# Shaping a nanobody against a DUF982 protein

Our target is a DUF982 domain-containing protein from the Brucella/Ochrobactrum group: MPFFNEASRIYIPAEVDFLRSCFTNAAVLLEESDHNYSGSELASCILMLYEHGLRERSRLTELAARLAHQRYTIRHDLRAMQTNSDIPEGTNNPVVG

Our starting binder is a nanobody: QVQLVESGGGLVQTGGSLRLSCAASGRTLSRYAFGWFRQAPGKEREFVSSIIWSIDEAFYANSVKGRFTISRDNAKNTVYLQMNSLKAEDTAVYYCAAQSILSDISNPAESFDYWGQGTQVTVSS

The site is mostly helical. The target offers a hydrophobic surface made of M48, L49, L54, L63, L67 and I74, interspersed with polar H52 and Q70 and the arginines R59, R66, R71 and R75. Residues are numbered sequentially along each chain, without an antibody numbering scheme.

All the structures and binding effects we discuss are predicted by computer, and none is measured. We compare each variant with the parent sequence, meaning the best design up to that point.

## 1. I105W

We begin in the binder's CDR3, where I105 rests against target M48 and is replaced by the much larger tryptophan. Predicted binding is essentially unchanged, so the parent sequence keeps I105.

W105 reaches target L67 as well as M48, but binder N107 loses its hydrogen bond to target H52. The gain and the loss may simply cancel.

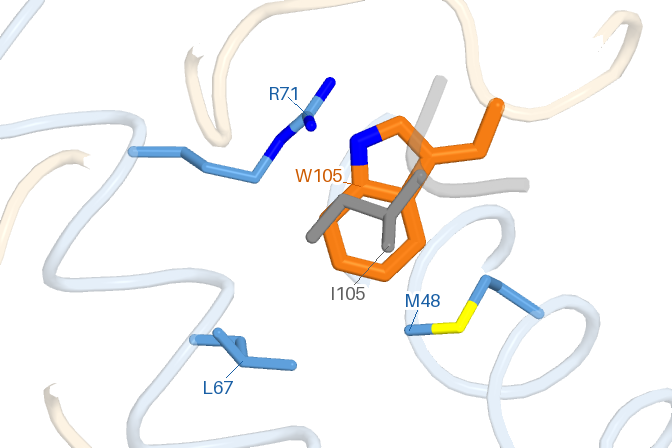
I105W, with the old binder laid onto the new pose, shows the old side chain in gray, the new one in orange, and target M48, L67 and R71 in blue. Dashes in these pictures mark polar contacts in a single prediction; the text counts only contacts that most of the models share.

## 2. F59Y

In CDR2, binder F59 lies against target L49 and H52, and tyrosine adds a hydroxyl to its ring. The replacement is predicted to impair binding and is set aside.

Y59 still meets H52 but leaves L49. Hydrogen bonds also disappear between binder N107 and target H52, and between the backbone of binder L102 and target R75. Perhaps the hydroxyl fits poorly beside the leucine and disturbs the wider interface.

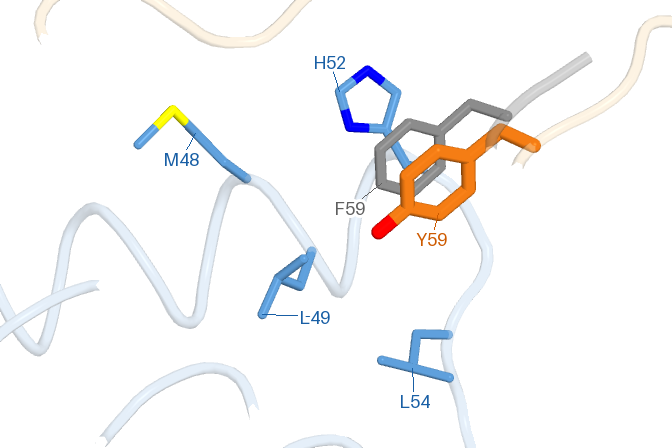
F59Y is shown with target M48, L49, H52 and L54.

## 3. N107D

Binder N107, in CDR3, hydrogen-bonds to target H52. Aspartate has nearly the same shape but carries a negative charge. Here it is computed to be unfavorable, and N107 stays.

This variant has no reliably modelled position on the target, so there are no contacts from which to infer a cause.

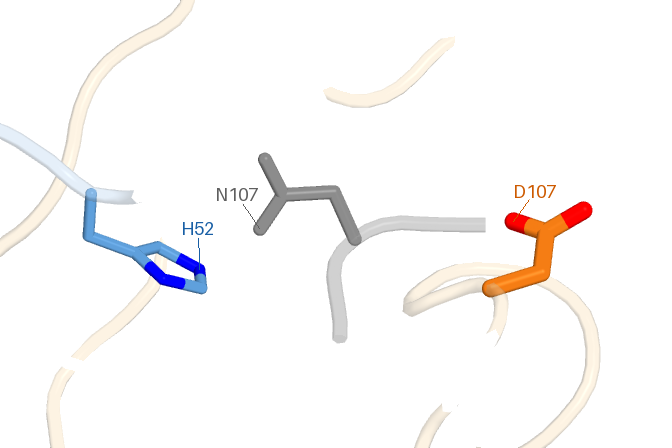
N107D is laid onto the earlier design's pose, beside target H52.

## 4. R31K

Now to CDR1, where binder R31 touches target I74. Lysine keeps the positive charge on a smaller end group. The change is predicted to impair binding, and we keep arginine.

K31 touches I74 too, so the contacts leave the difference unexplained.

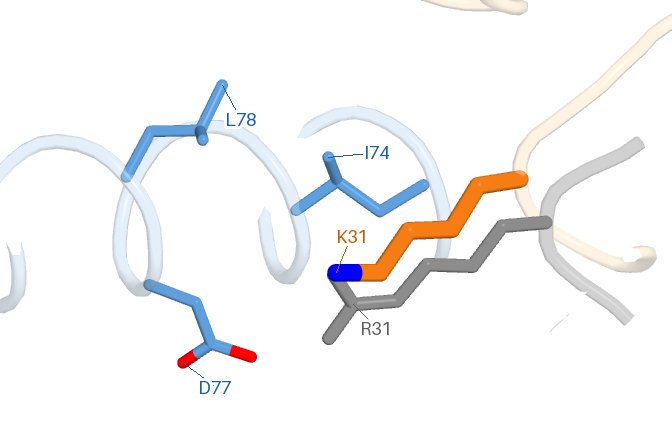
R31K appears with target I74, D77 and L78.

## 5. F59P

This variant puts proline in place of binder F59, the CDR2 ring that meets target L49 and H52. It is computed to be strongly unfavorable and goes no further.

No dependable bound arrangement emerges. Proline removes the aromatic surface, restricts the backbone and lacks an amide hydrogen, so it may damage both the contact and the local fold.

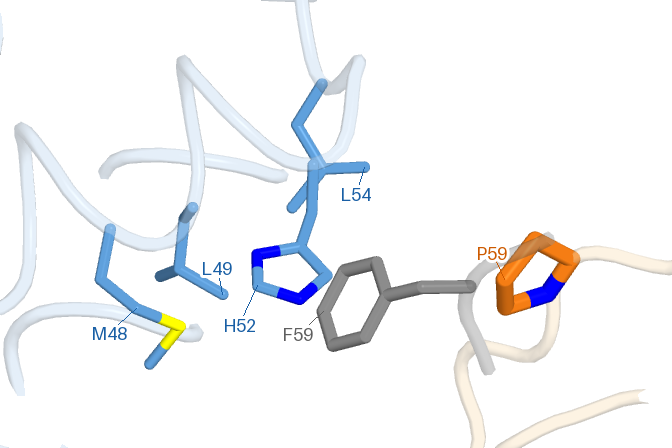
F59P is shown with target M48, L49, H52 and L54.

## 6. F112Y

Binder F112 sits in CDR3 and makes no lasting contact with the target. Giving it a hydroxyl is predicted to improve binding, and F112Y enters the parent sequence.

Y112 has no consistent partner on the target either, so direct contacts do not explain the gain. It might help support the conformation of CDR3, although that is conjecture.

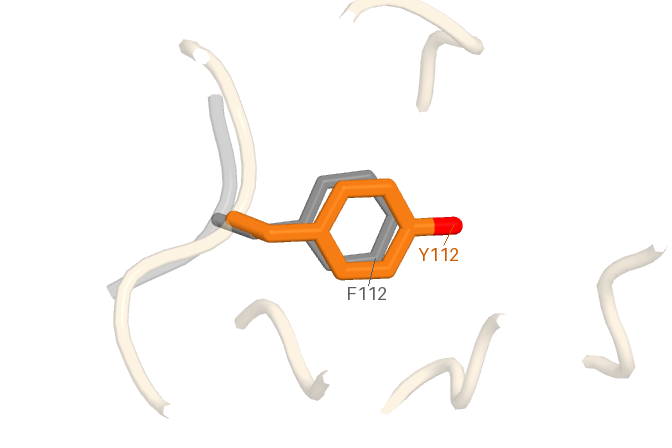
F112Y is shown with no target residue close enough to draw.

## 7. I101D

Also in CDR3, binder I101 nestles among target Q70, R71 and I74, with a backbone hydrogen bond to R71. Aspartate brings a negative charge near that arginine. The replacement is predicted to impair binding severely, so I101 remains.

The variant cannot be placed on the target with confidence. A likely reason is that this position needs nonpolar bulk, and a nearby arginine cannot repay the cost of stripping water from a carboxylate.

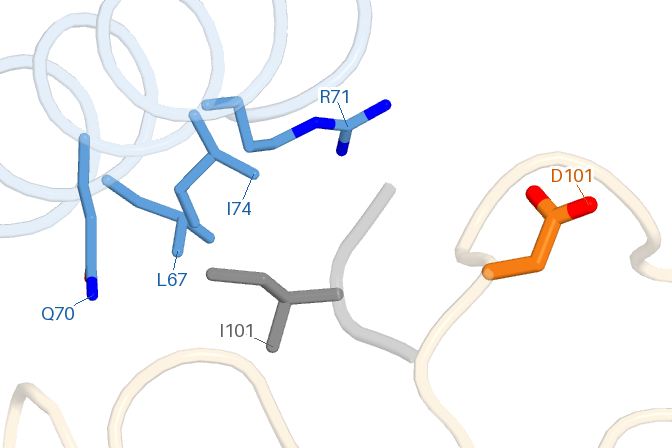
I101D is laid onto the earlier design's pose, with target L67, Q70, R71 and I74.

## 8. S54G

Binder S54, in CDR2, hydrogen-bonds to target Q70, and glycine removes its side chain. The computed effect is about neutral, and the parent sequence retains serine.

G54 bonds to Q70 through its backbone. Binder I55 and F59 gain contact with target L67 and L54, respectively, while Q70 loses its backbone hydrogen bond with binder S30 and its contact with binder I101. This looks like a roughly even trade.

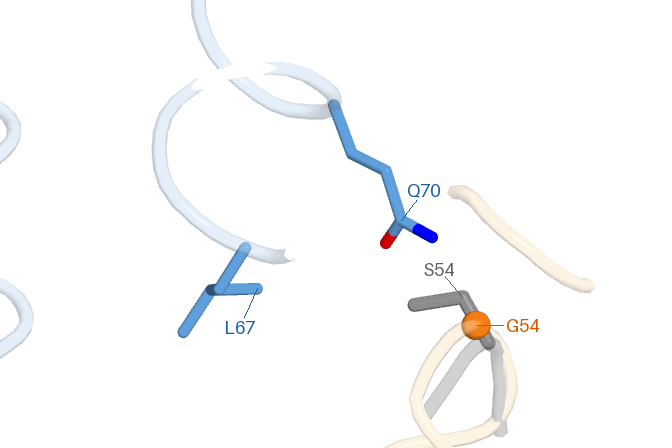
S54G appears with target L67 and Q70.

## 9. R27T

In CDR1, binder R27 has no persistent partner on the target. Replacing it with the small, uncharged threonine leaves predicted binding much as it is, and the change is not carried forward.

T27 likewise makes no stable contact. A backbone hydrogen bond appears elsewhere, between binder S103 and target R71, but brings no evident advantage.

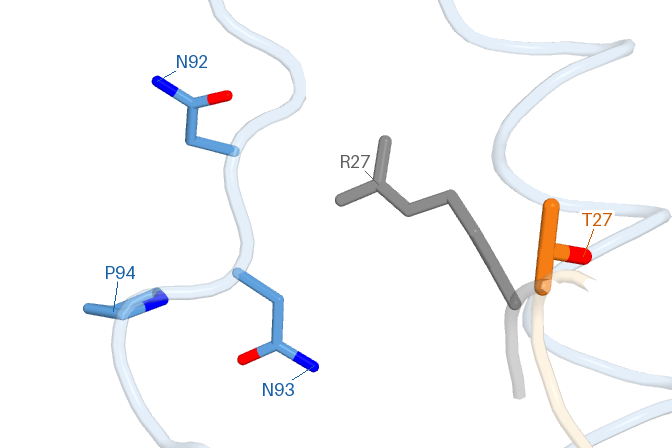
R27T is shown with target N92, N93 and P94.

## 10. T28N

Next door in CDR1, binder T28 also lacks a regular target contact. Asparagine here is computed to make little difference, so threonine stays.

N28 engages the target no more than T28 does. Exchanging small polar residues outside the contact surface probably leaves the interface undisturbed.

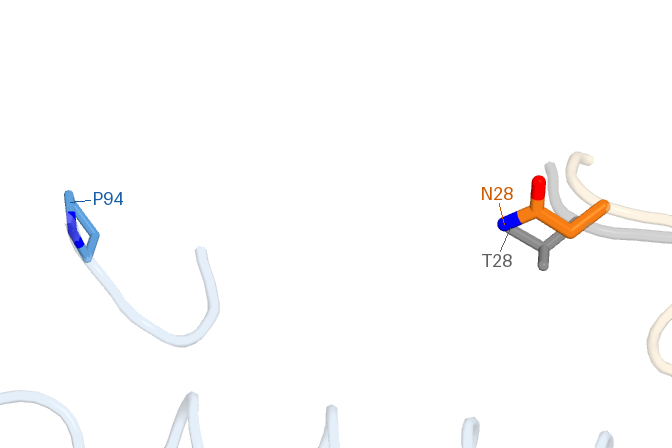
T28N is shown with target P94.

## 11. R31L

We return to binder R31 in CDR1, which leans on target I74, and give that hydrophobic partner a leucine. The computed result is strongly unfavorable, and the parent sequence stands.

L31 still touches I74, so the contacts do not account for so large a drop. One possibility is that the position is partly exposed and prefers a polar tip. A hydrophobic neighbor does not necessarily call for a hydrophobic replacement.

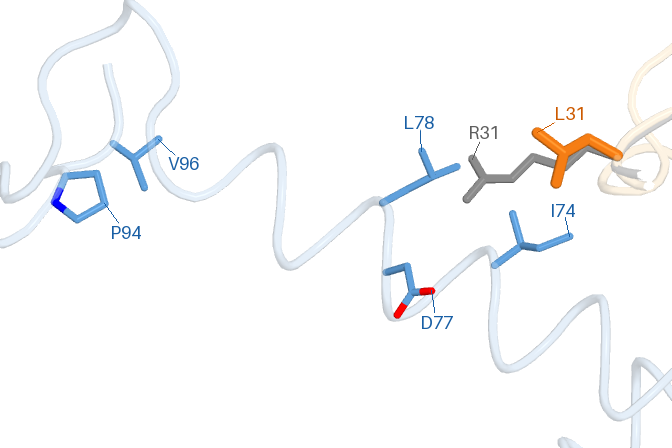
R31L appears with target I74, D77, L78, P94 and V96.

## 12. E57R

Binder E57, in CDR2, forms a salt bridge with target R59 and touches target L63. Arginine reverses its charge. This is predicted to impair binding, so we keep glutamate.

R57 lies along target L54 and L63, but its positive charge is now close to R59. Turning attraction into repulsion probably costs more than the added packing returns.

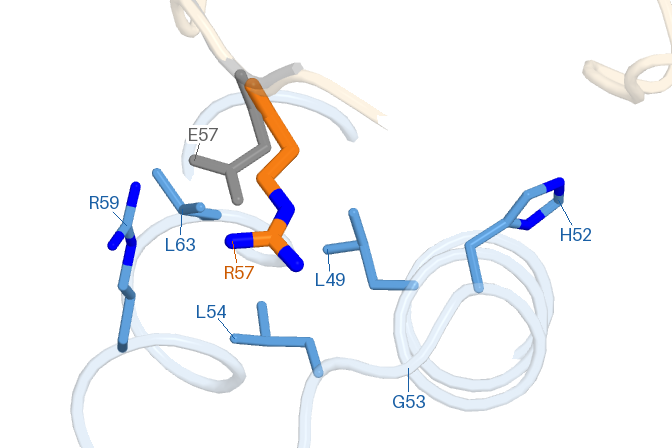
E57R is shown with target residues including L54, R59 and L63.

## 13. F59L

In the current parent sequence, binder F59 in CDR2 rests on target H52. Leucine keeps the position hydrophobic but gives up the ring. It is computed to be unfavorable, and F59 stays.

L59 maintains the H52 contact, yet binder N107 loses its hydrogen bond to that histidine, just as with tyrosine. Taken with the proline result, this suggests that phenylalanine's particular shape matters, perhaps by keeping H52 aligned with CDR3.

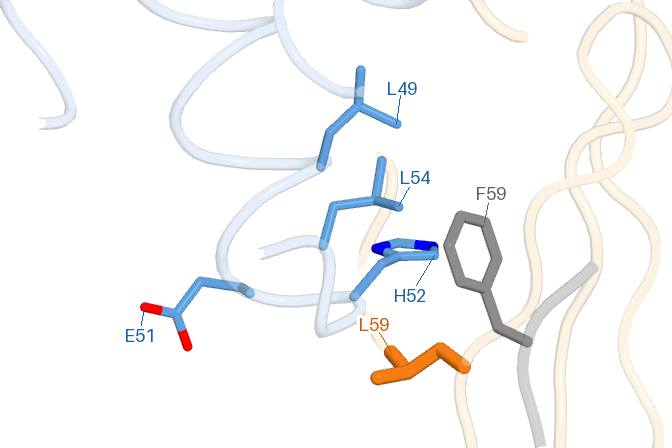
F59L appears with target L49, E51, H52 and L54.

## 14. I101A

Binder I101, the CDR3 side chain against target Q70, R71 and I74, is now trimmed to alanine. The replacement is predicted to impair binding and is dropped.

A101 keeps the backbone hydrogen bond to R71 but loses the packing, and the binder shifts. Binder I55 and F59 pick up target L67 and L54, respectively, and binder S103 gains a backbone bond to R71. Meanwhile, binder S30 loses its bond to Q70, and binder L102 no longer nestles against target R75. Since alanine adds no charge, the isoleucine's bulk itself seems to help seat the binder.

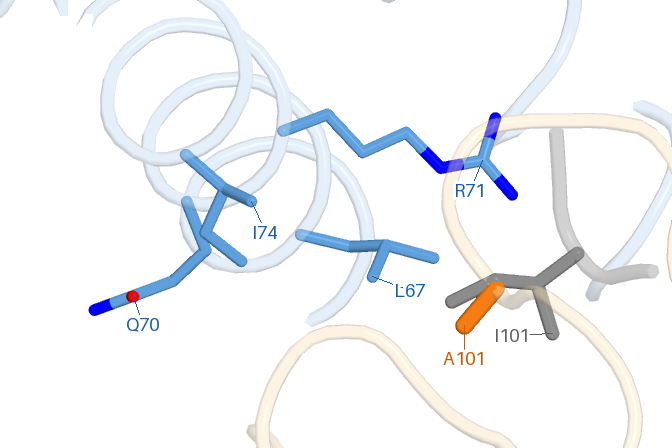
I101A is shown with target L67, Q70, R71 and I74.

## 15. N107D

Binder N107 in CDR3 still hydrogen-bonds to target H52, and aspartate now replaces it in a parent sequence carrying F112Y. This variant is predicted to improve binding, and N107D is carried forward.

D107 keeps the H52 hydrogen bond, which a charged acceptor could plausibly strengthen. But that cannot be the whole story, because the same replacement is computed to be unfavorable in variant 3. The backgrounds differ only by F112Y, so Y112 may help the loop present the aspartate, although the contacts do not show how.

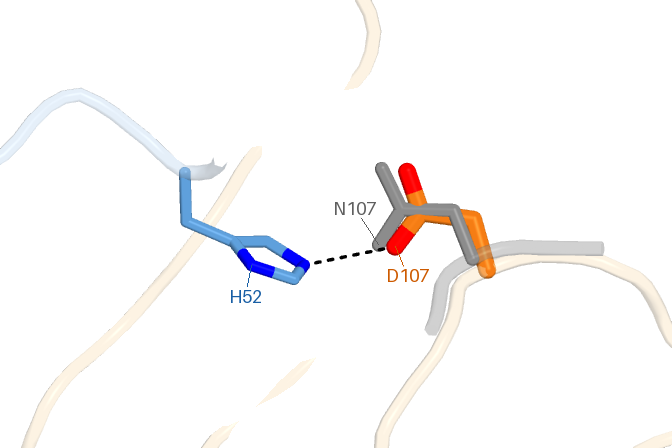
N107D is shown beside target H52.

## 16. R31D

Binder R31, touching target I74 from CDR1, becomes the shorter, negatively charged aspartate. The change is computed to be favorable and joins the parent sequence.

D31 preserves the I74 contact and adds a hydrogen bond to target Q70, which arginine, lysine and leucine do not make here. That bond is a plausible source of the gain, and negative charge may also suit this arginine-rich site.

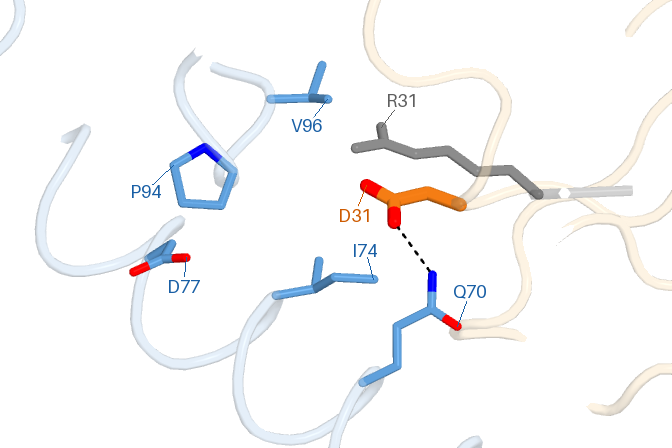
R31D appears with target Q70, I74, D77, P94 and V96.

## What this target wants from a binder

The best design overall is R31D/N107D/F112Y. Together these replacements are predicted to improve binding greatly over the start, and the interface is modelled with confidence.

Here is its sequence: QVQLVESGGGLVQTGGSLRLSCAASGRTLSDYAFGWFRQAPGKEREFVSSIIWSIDEAFYANSVKGRFTISRDNAKNTVYLQMNSLKAEDTAVYYCAAQSILSDISDPAESYDYWGQGTQVTVSS

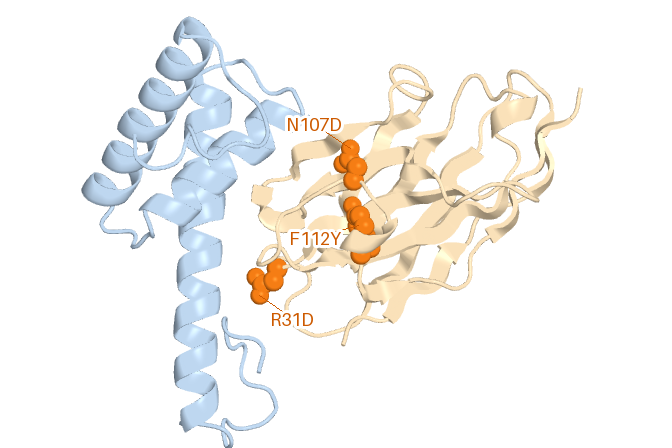
The whole final complex shows the target in pale blue and the binder in pale orange, with the R31D/N107D/F112Y side chains as orange spheres.

The predictions favor a well-fitted hydrophobic core. Isoleucine at binder position 101 covers target L67, Q70 and I74, and phenylalanine at binder position 59 meets target H52. Binder I52, I55, L102 and I105 extend the packing, though only I105 is varied here, and enlarging it brings no predicted benefit. Backbone hydrogen bonds to target R66, Q70, R71 and R75 accompany this core.

Around it, the predictions favor acidic binder residues with specific partners: D31 with target Q70, E57 with target R59, and D107 with target H52. The last is favored only alongside binder Y112, a reminder that a residue outside the interface can change the value of one within it. Binder positions 27, 28 and 54 tolerate the replacements tried.

Finally, the predictions argue against aspartate or alanine at binder position 101, tyrosine, leucine or proline at 59, lysine or leucine at 31, and a positive charge at 57 facing target R59.